# Shaping a minibinder against a DUF669 domain-containing protein

The surface to be covered lies on a DUF669 domain-containing protein from Bacteria candidate phyla. It consists mostly of strands and loops, mixing lysines and small polar residues with hydrophobic side chains.

Target sequence: MPIIVKVTEAEIQEPIPEGLYKATVIAVEESTGNFGDYLKFRFEIIDGEQKGVSRTLVASKKIKVSSTGKTSKLYGIIKALTKVEPVMDDDFDVESLKGKACQILVKNGPTKDGITYQNITDVMPL

Starting binder sequence: DDVSDEIEDFALRNGPLKTIVDFALSLYRERGVSREEIEEALRDFFELVVDDEEFLKKVLKEFRSQ

Here is the predicted structure of the unmutated complex.
């Protein structure tokens, strides 16, 4: 039975150019959603003109590969940050990801009422 | 690239059945993603995250009806 949660308002931040940025994980937090507990990753850009800007990425706690070969978001995040294939359905200490470096791809999401929200659409190894 | 990642991000941040279906419709109507790609992404999202076949059937039925 899904847990009923409030609709989370998007955080409005000044947009940065779309593209790849070197970043580190500065926070990992748990939250509760309709499909159980999930993780919120905060990435901080570490060089260039946008140094110090942070963006949040959410992922379910599932470490899985689907029947079509798609990986869950957390699977991909762990792989990119550790450069090692995660073990499916194993316990993994997500706190160990804090401080790890990566590249994040920032893209514009939907524009609504004149506001364009930006998302992290990919996390890649350095 | 990955429509299923977009659905996961939206669902984790937003919520219930109507919200998921409305987002899927916006991908079709506003972003021009094909219905076939959206349905495949919904199946992937449910397999990877939700693991609830009855709920998936309800979402797909509602999406297809609009």
């Amino acid at each position: 039975m899904p847990i009923i949660v409030k609709v989370t308002e998007a955080e409005i931040q000044e947009p940065i150019p779309e593209g790849l940025y070197k970043a580190t994980v500065i926070a990992v937090e748990e939250s509760t959603g309709n499909f159980g507990d999930y993780l919120k990753f905060r990435f901080e850009i570490i060089d260039g003109e946008q140094k110090g800007v942070s963006r949040t990425l959410v992922a379910s706690k599932k470490i899985k590969v689907s029947s079509t070969g798609k990986t869950s978001k957390l699977y991909g995040i762990i792989k990119a940050l550790t450069k090692v294939e995660p073990v499916m359905d194993d316990d993994f200490d997500v706190e160990s990801l804090k401080g790890k470096a990566c590249q994040i791809l920032v893209k514009n999401g939907p524009t609504k009422d004149g506001i364009t929200y930006q998302n992290i659409t990919d996390v890649m190894p350095l | 690239d990955d429509v299923s990642d977009e659905i996961e991000d939206f669902a984790l941040r937003n919520g219930p059945l109507k919200t998921i279906v409305d987002f899927a419709l916006s991908l079709y109507r506003e972003r021009g993603v094909s219905r076939e790609e959206i349905e495949e992404a919904l199946r992937d999202f449910f397999e990877l995250v939700v693991d609830d076949e009855e709920f998936l059937k309800k979402v797909l039925k509602e999406f297809r009806s609009q």

All structures and binding effects here are computed predictions, not measurements. Each round makes replacements in the baseline, the best design so far, beginning with a 66-residue helical binder that has no reliable placement on the target. Target residues are labelled as such, and all others are the binder's.

## Round 1: R13->I and L48->F

Q: Consider R13->I in helix 1 and L48->F in helix 3, where contacts are undefined. Do they raise, lower or preserve predicted binding?

A: They lower it, so the starting design stays. The variant also lacks a reliable placement, leaving no contacts to explain the result.

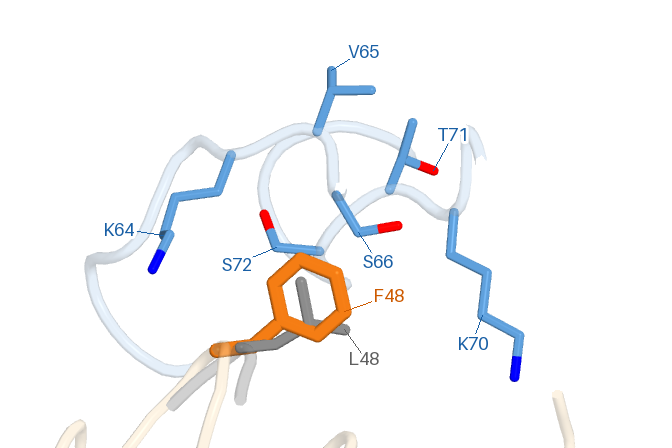
L48->F beside target K64, V65 and S72, with the old side chain gray, the new one orange and target residues blue. In every panel, a dashed line is a polar contact in that particular model; some don't hold up in repeat predictions, and the text doesn't count them.

## Round 2: L12->P and F55->M

Q: Do L12->P in helix 1 and F55->M in helix 4, both without defined contacts, strengthen predicted binding?

A: Yes, and both enter the baseline. P12 rests against target Y38 and M55 against target F35. Covering these rings may help seat the binder, though neither replacement can be credited alone.

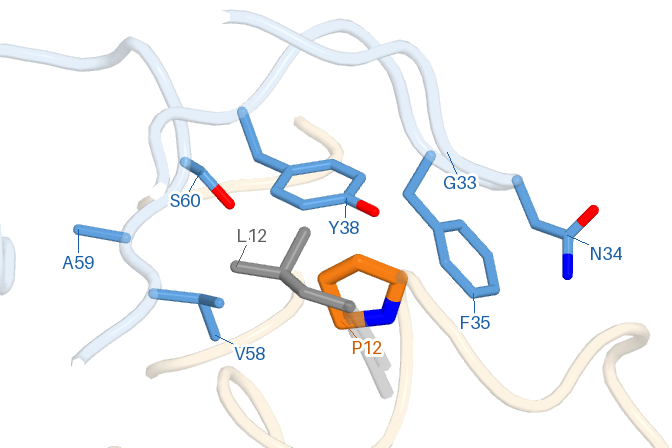
L12->P with target F35, Y38 and V58.

## Round 3: R13->Y and D44->W

Q: R13 grazes target K40, T56 and V58, while D44 in helix 3 meets target K70. Would R13->Y with D44->W improve the design?

A: No, a large setback is predicted. The binder loses its defined placement, perhaps because the bulky rings fit poorly.

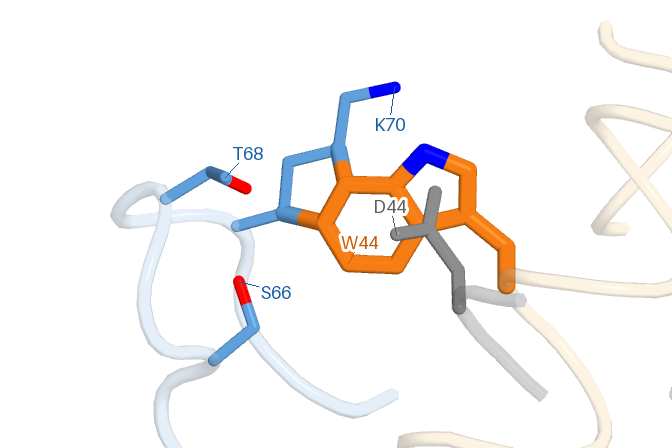
D44->W with target S66, T68 and K70.

## Round 4: E47->R

Q: E47 in helix 3 touches target S66 and hydrogen-bonds to target K64 and S67. Does E47->R raise, lower or preserve predicted binding?

A: It lowers it, and the placement becomes uncertain. A positive charge may be unwelcome beside this lysine-rich target loop.

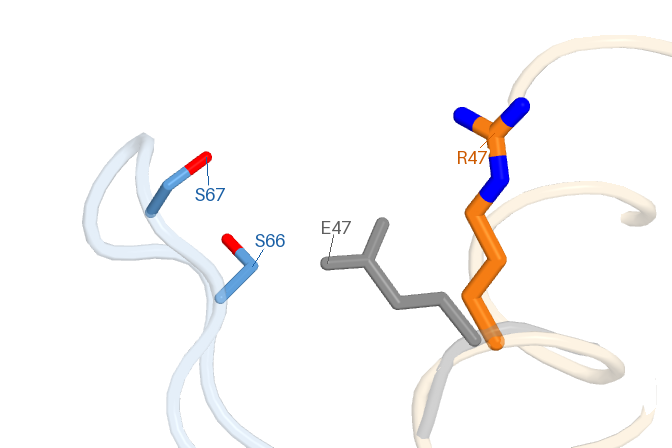
E47->R with target S66 and S67.

## Round 5: D9->P

Q: D9 in helix 1 forms a salt bridge with target K73. Does D9->P strengthen binding?

A: No, predicted binding weakens, and no dependable arrangement emerges. Proline removes the charge and lacks a backbone amide hydrogen, so it may disturb the helix.

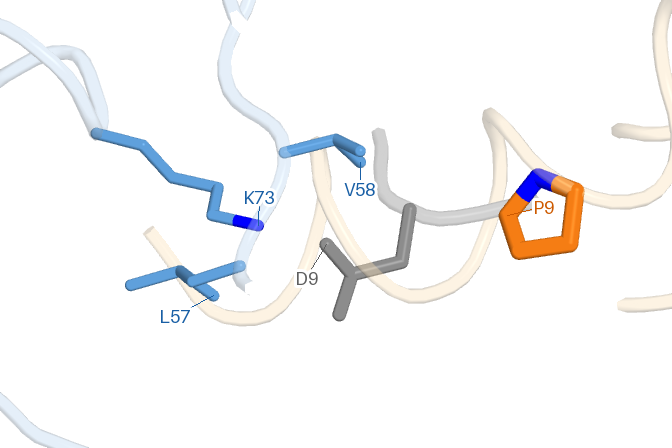
D9->P laid onto the earlier design's pose, with target L57, V58 and K73.

## Round 6: E8->F and D9->V

Q: E8 hydrogen-bonds to target S60 and, like D9, contacts target K73. Would E8->F with D9->V be an improvement?

A: No, a setback is predicted, with no clear docking position. Two hydrophobic side chains probably serve these polar partners poorly.

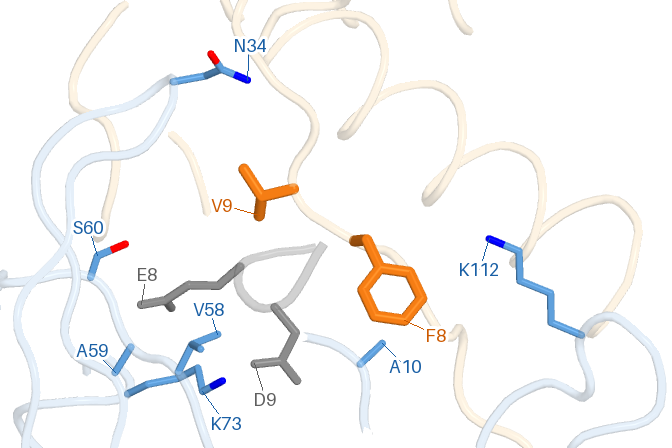
E8->F and D9->V laid onto the earlier design's pose, with target V58, S60 and K73.

## Round 7: L48->F

Q: L48 lies against target loop residues K64, V65, S66, K70, T71 and S72. Does L48->F alone raise, lower or preserve predicted binding?

A: It raises it and joins the baseline. F48 keeps those neighbours and adds a backbone hydrogen bond to target K64. Helix 1 gains bonds to target V58 and K73, while E47 loses those to target S67. The ring probably fills the loop better, a benefit not seen in round 1 alongside R13->I on a different baseline.

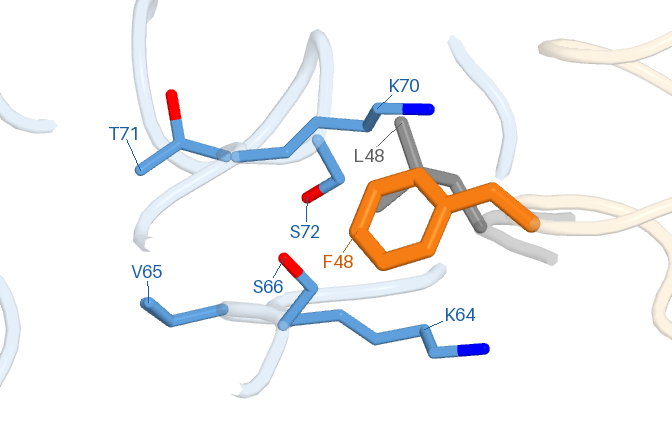
L48->F with target K64 to S66 and K70 to S72.

## Round 8: D1->S, D5->N and P12->L

Q: Terminal D1 has no lasting contact, D5 in helix 1 meets target K73, and P12 now contacts target N34, Y38 and V58. Do D1->S, D5->N and P12->L strengthen predicted binding?

A: Yes, and all are kept. N5 adds a hydrogen bond to the backbone of target T121. The restored L12 gives up a backbone bond to target N34 but covers target Y38, V58, A59 and S60, and D2 gains a salt bridge to target K107. Any of these gains could contribute.

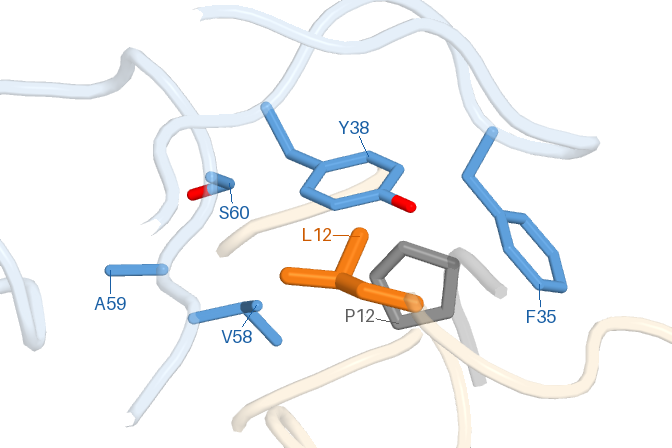
P12->L with target Y38, V58, A59 and S60.

## Round 9: D2->L and E8->N

Q: D2, at the start of helix 1, pairs with target K107 near target T121 and D122, while E8 bonds to target S60. Would D2->L with E8->N improve on the baseline?

A: No, predicted binding falls sharply. L2 trades the salt bridge for contact with target L105 and D122. N8 still touches target K73 but loses its bonds to target S60, so its shorter reach may be costly.

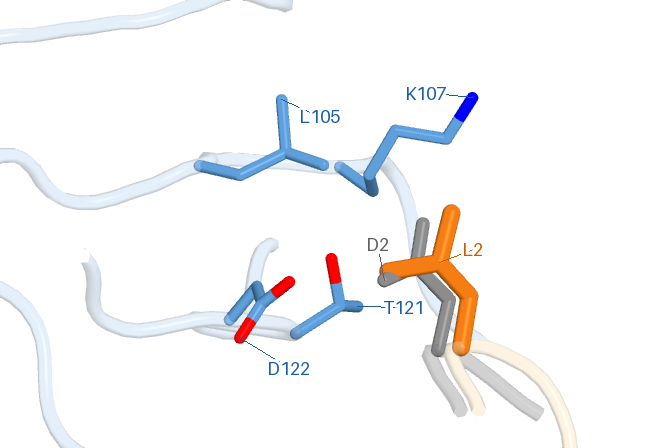
D2->L with target L105, K107 and D122.

## Round 10: N5->E and D44->Y

Q: N5 bonds to target K73 and T121, and D44 forms a salt bridge with target K70. Do N5->E and D44->Y raise, lower or preserve predicted binding?

A: They lower it greatly. E5 swaps its hydrogen bonds for a salt bridge to target K73, while Y44 swaps its salt bridge for bonds to the backbone of target T71 and K73. The new interactions apparently fail to repay the losses.

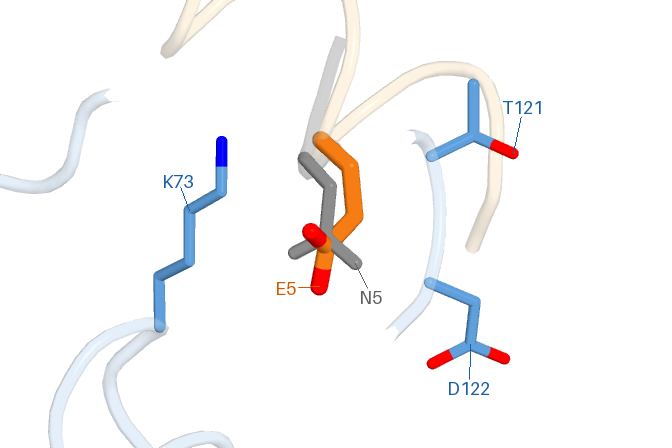
N5->E with target K73, T121 and D122.

## Round 11: E6->Y and I20->E

Q: E6 in helix 1 contacts target N119 and T121, and I20 in helix 2 leans on target F35. Do E6->Y and I20->E strengthen binding?

A: No, modelled binding is much weaker. Y6 moves its hydrogen bond from target N119 to target N108, and E20 hardly reaches target F35. Placing a charge beside that hydrophobic ring is a plausible cost.

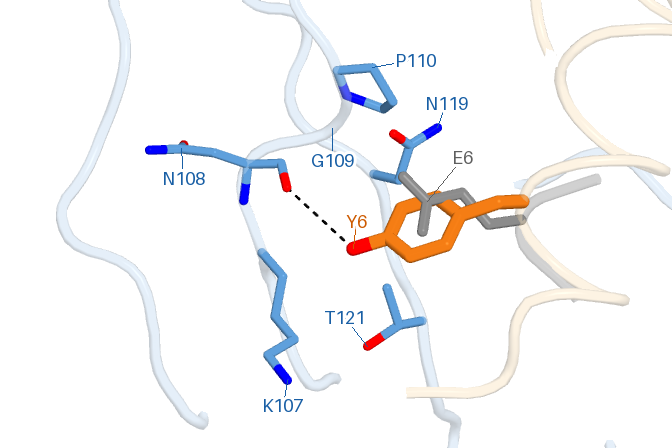
E6->Y with target N108, G109, N119 and T121.

## Round 12: F48->Y and M55->W

Q: F48 nestles in the target loop from K64 to S72, and M55 touches target F35. Would F48->Y with M55->W be a step forward?

A: No, a major setback is predicted. W55 still meets target F35, but Y48 loses target V65, K70, T71 and S72. The added hydroxyl may not fit, although tryptophan's bulk could also matter.

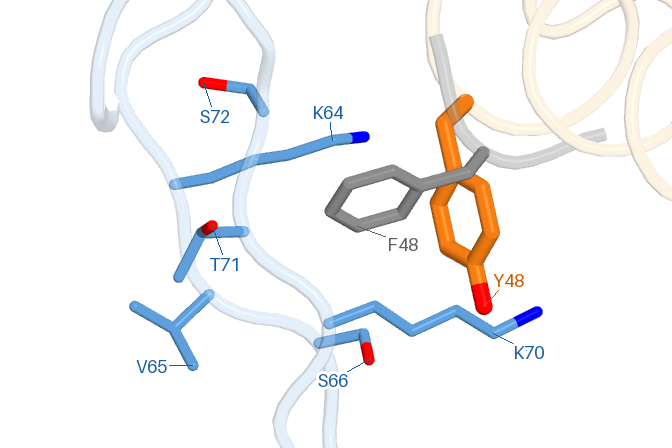
F48->Y with target V65, K70, T71 and S72.

## Round 13: T19->A and M55->F

Q: Consider T19->A, at a helix 2 position without persistent contacts, and M55->F, beside target F35. Do they raise, lower or preserve predicted binding?

A: They raise it, and both carry forward. The restored F55 meets target F35, as A11 now does, and V49 shifts its backbone bond from target K62 to target K64. Ring-to-ring packing or alanine's preference for helices may help.

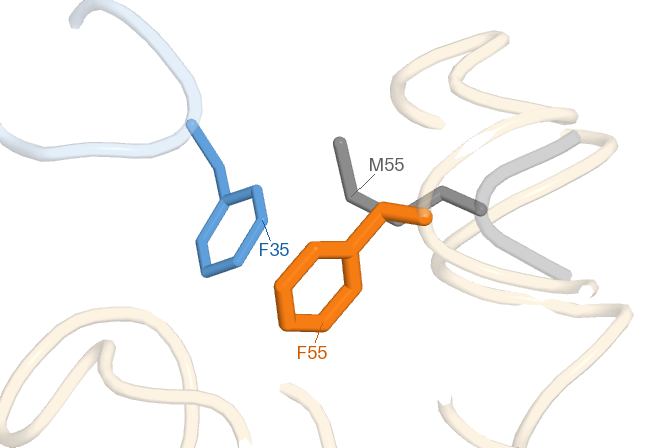
M55->F with target F35.

## Round 14: D2->Q and P16->E

Q: D2 pairs with target K107 but lies near the negative target D122, and loop residue P16 skims target N34. Do D2->Q and P16->E strengthen predicted binding?

A: Yes, giving a new baseline. Q2 lies against target L105 and T121. E16 still only skims target N34, but G15 gains a backbone bond to it. Relief of repulsion or a more adaptable loop may outweigh the lost salt bridge.

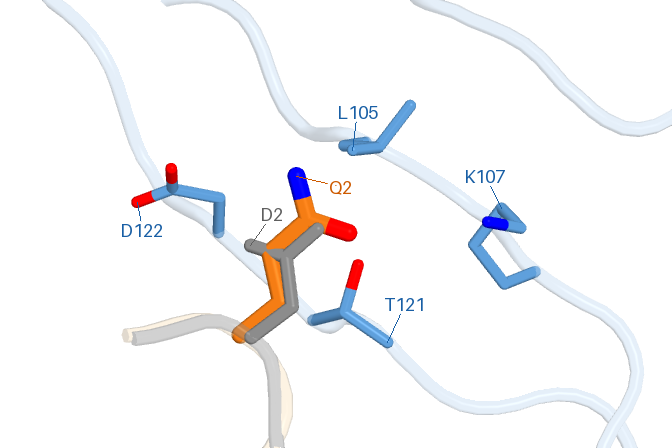
D2->Q with target L105, K107, T121 and D122.

## Round 15: R13->Q

Q: R13 bonds to target T56, touches target V58 and sits near the positive target K40. Would R13->Q improve the design?

A: No, the prediction is a lateral change, so R13 stays. Q13 contacts target Y38 and V58. Losing the hydrogen bond may offset losing the repulsion.

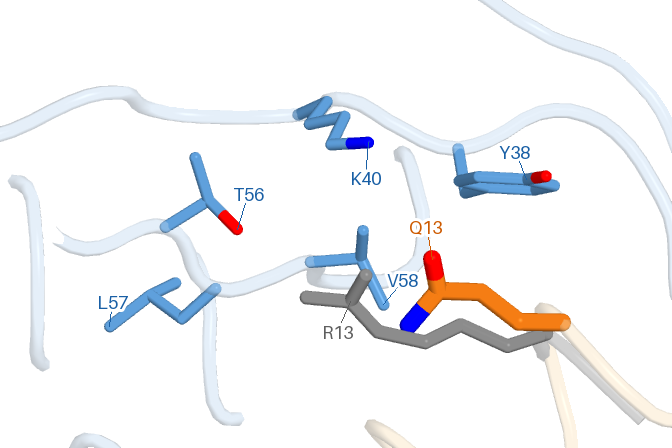
R13->Q with target Y38, K40, T56 and V58.

## Round 16: F55->I

Q: F55 rests on target F35. Does F55->I raise, lower or preserve predicted binding?

A: It roughly preserves it, and F55 stays. I55 only brushes target F35, but L17 and V50 now reach that ring, which may compensate.

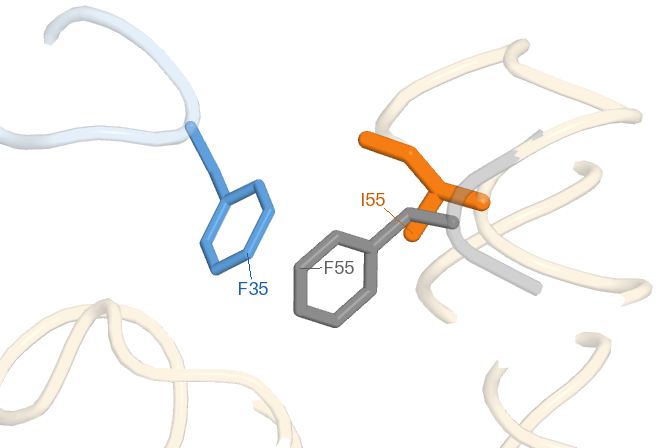
F55->I with target F35.

## Round 17: D9->Y and F48->D

Q: D9 bonds to the backbone of target V58 and pairs with target K73, while F48 occupies the target loop. Do D9->Y and F48->D strengthen binding?

A: No, computed binding is far weaker. Y9 merely touches target V58, and D48 keeps only its backbone bond to target K64. Emptying the loop probably hurts, as may the lost polar contacts at position 9.

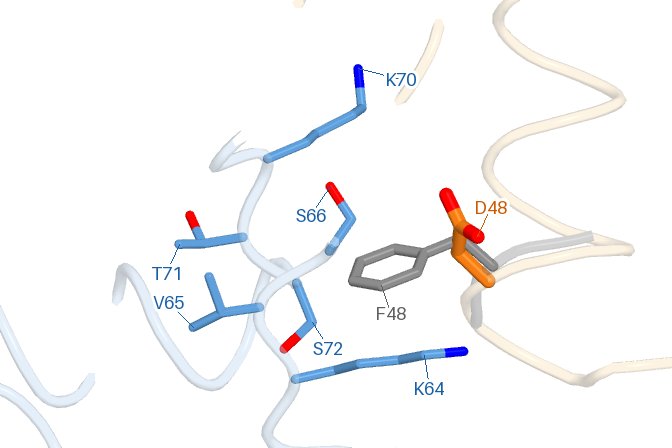
F48->D with target K64, V65, K70 and S72.

## Round 18: N5->P and F45->I

Q: N5 links target K73 and T121, and F45 in helix 3 presses on target F35. Would N5->P with F45->I improve on the baseline?

A: No, a large loss is predicted. P5 retains target K73 but loses the bond to target T121, and I45 makes no lasting contact. Either loss, or proline straining the helix, could be responsible.

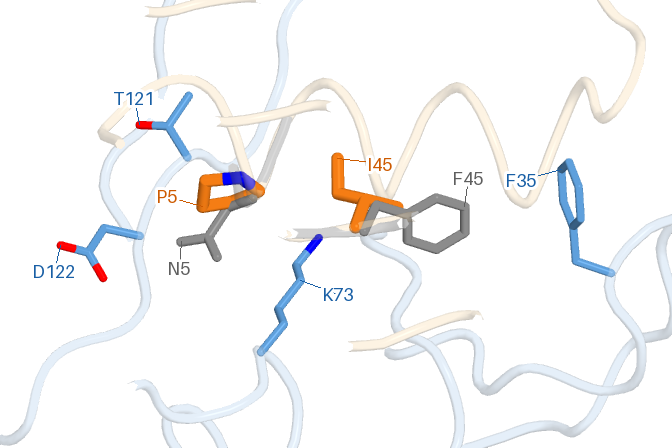
N5->P and F45->I with target F35, K73 and T121.

## Round 19: D9->S and R13->I

Q: D9 and R13 both touch target V58 and bond to target K73 and T56, respectively. Do D9->S and R13->I raise, lower or preserve predicted binding?

A: They leave it about the same, and the baseline stands. S9 hydrogen-bonds to target K73 and I13 rests on target V58, suggesting that a small polar group can stand in for the salt bridge here.

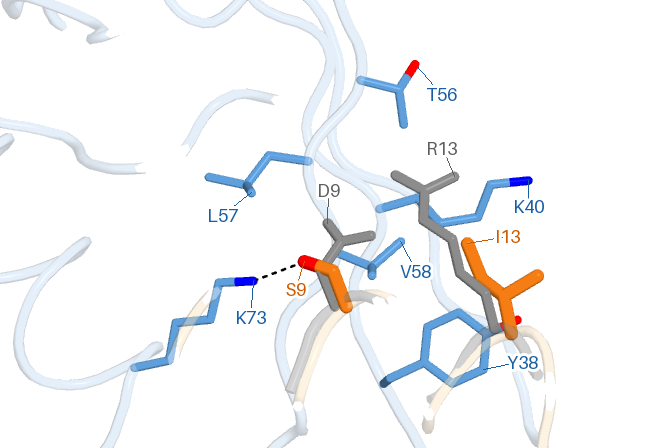
D9->S and R13->I with target T56, V58 and K73.

## The resulting design

The best design comes from round 14. It has a confidently modelled interface and is predicted to bind far better than the start. It carries D1->S, D2->Q, D5->N, P16->E, T19->A and L48->F, with L12 and F55 restored.

Final sequence: SQVSNEIEDFALRNGELKAIVDFALSLYRERGVSREEIEEALRDFFEFVVDDEEFLKKVLKEFRSQ

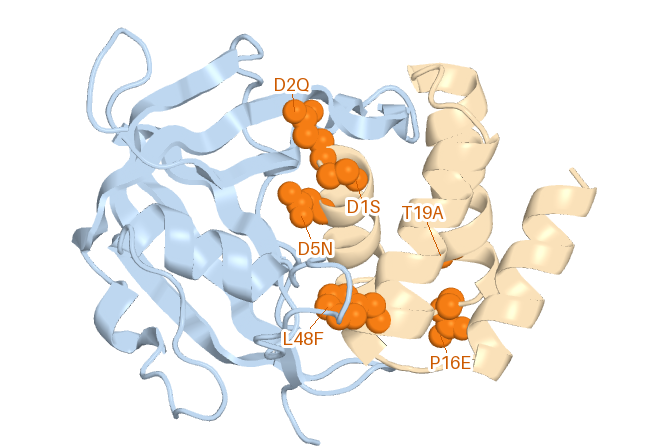
The whole final complex, with the target pale blue, the binder pale orange and side chains that differ from the start as orange spheres.

## What this target wants from a binder

The predictions favor phenylalanine at binder position 48, seated in the target loop from K64 to S72, the only gain traced to a single replacement. They also favor hydrophobic cover for target F35 from I20, F45, F46 and F55, although isoleucine serves about equally at 55.

Along helix 1, the favored pattern is a neutral Q2 near target L105, N5 bonding to target T121, E8 reaching target S60, aspartate or serine at 9 facing target K73, and L12 against target Y38 and V58. Position 13 tolerates some variety. In helix 3, D44 supplies a negative partner for target K70.

The predictions argue against proline at 9 and arginine at 47. Less firmly, because the evidence comes from paired replacements, they disfavor tyrosine or aspartate at 48, a charge at 20, a smaller side chain at 45, large rings at 44, and giving up the hydrogen bonds at 5 and 8.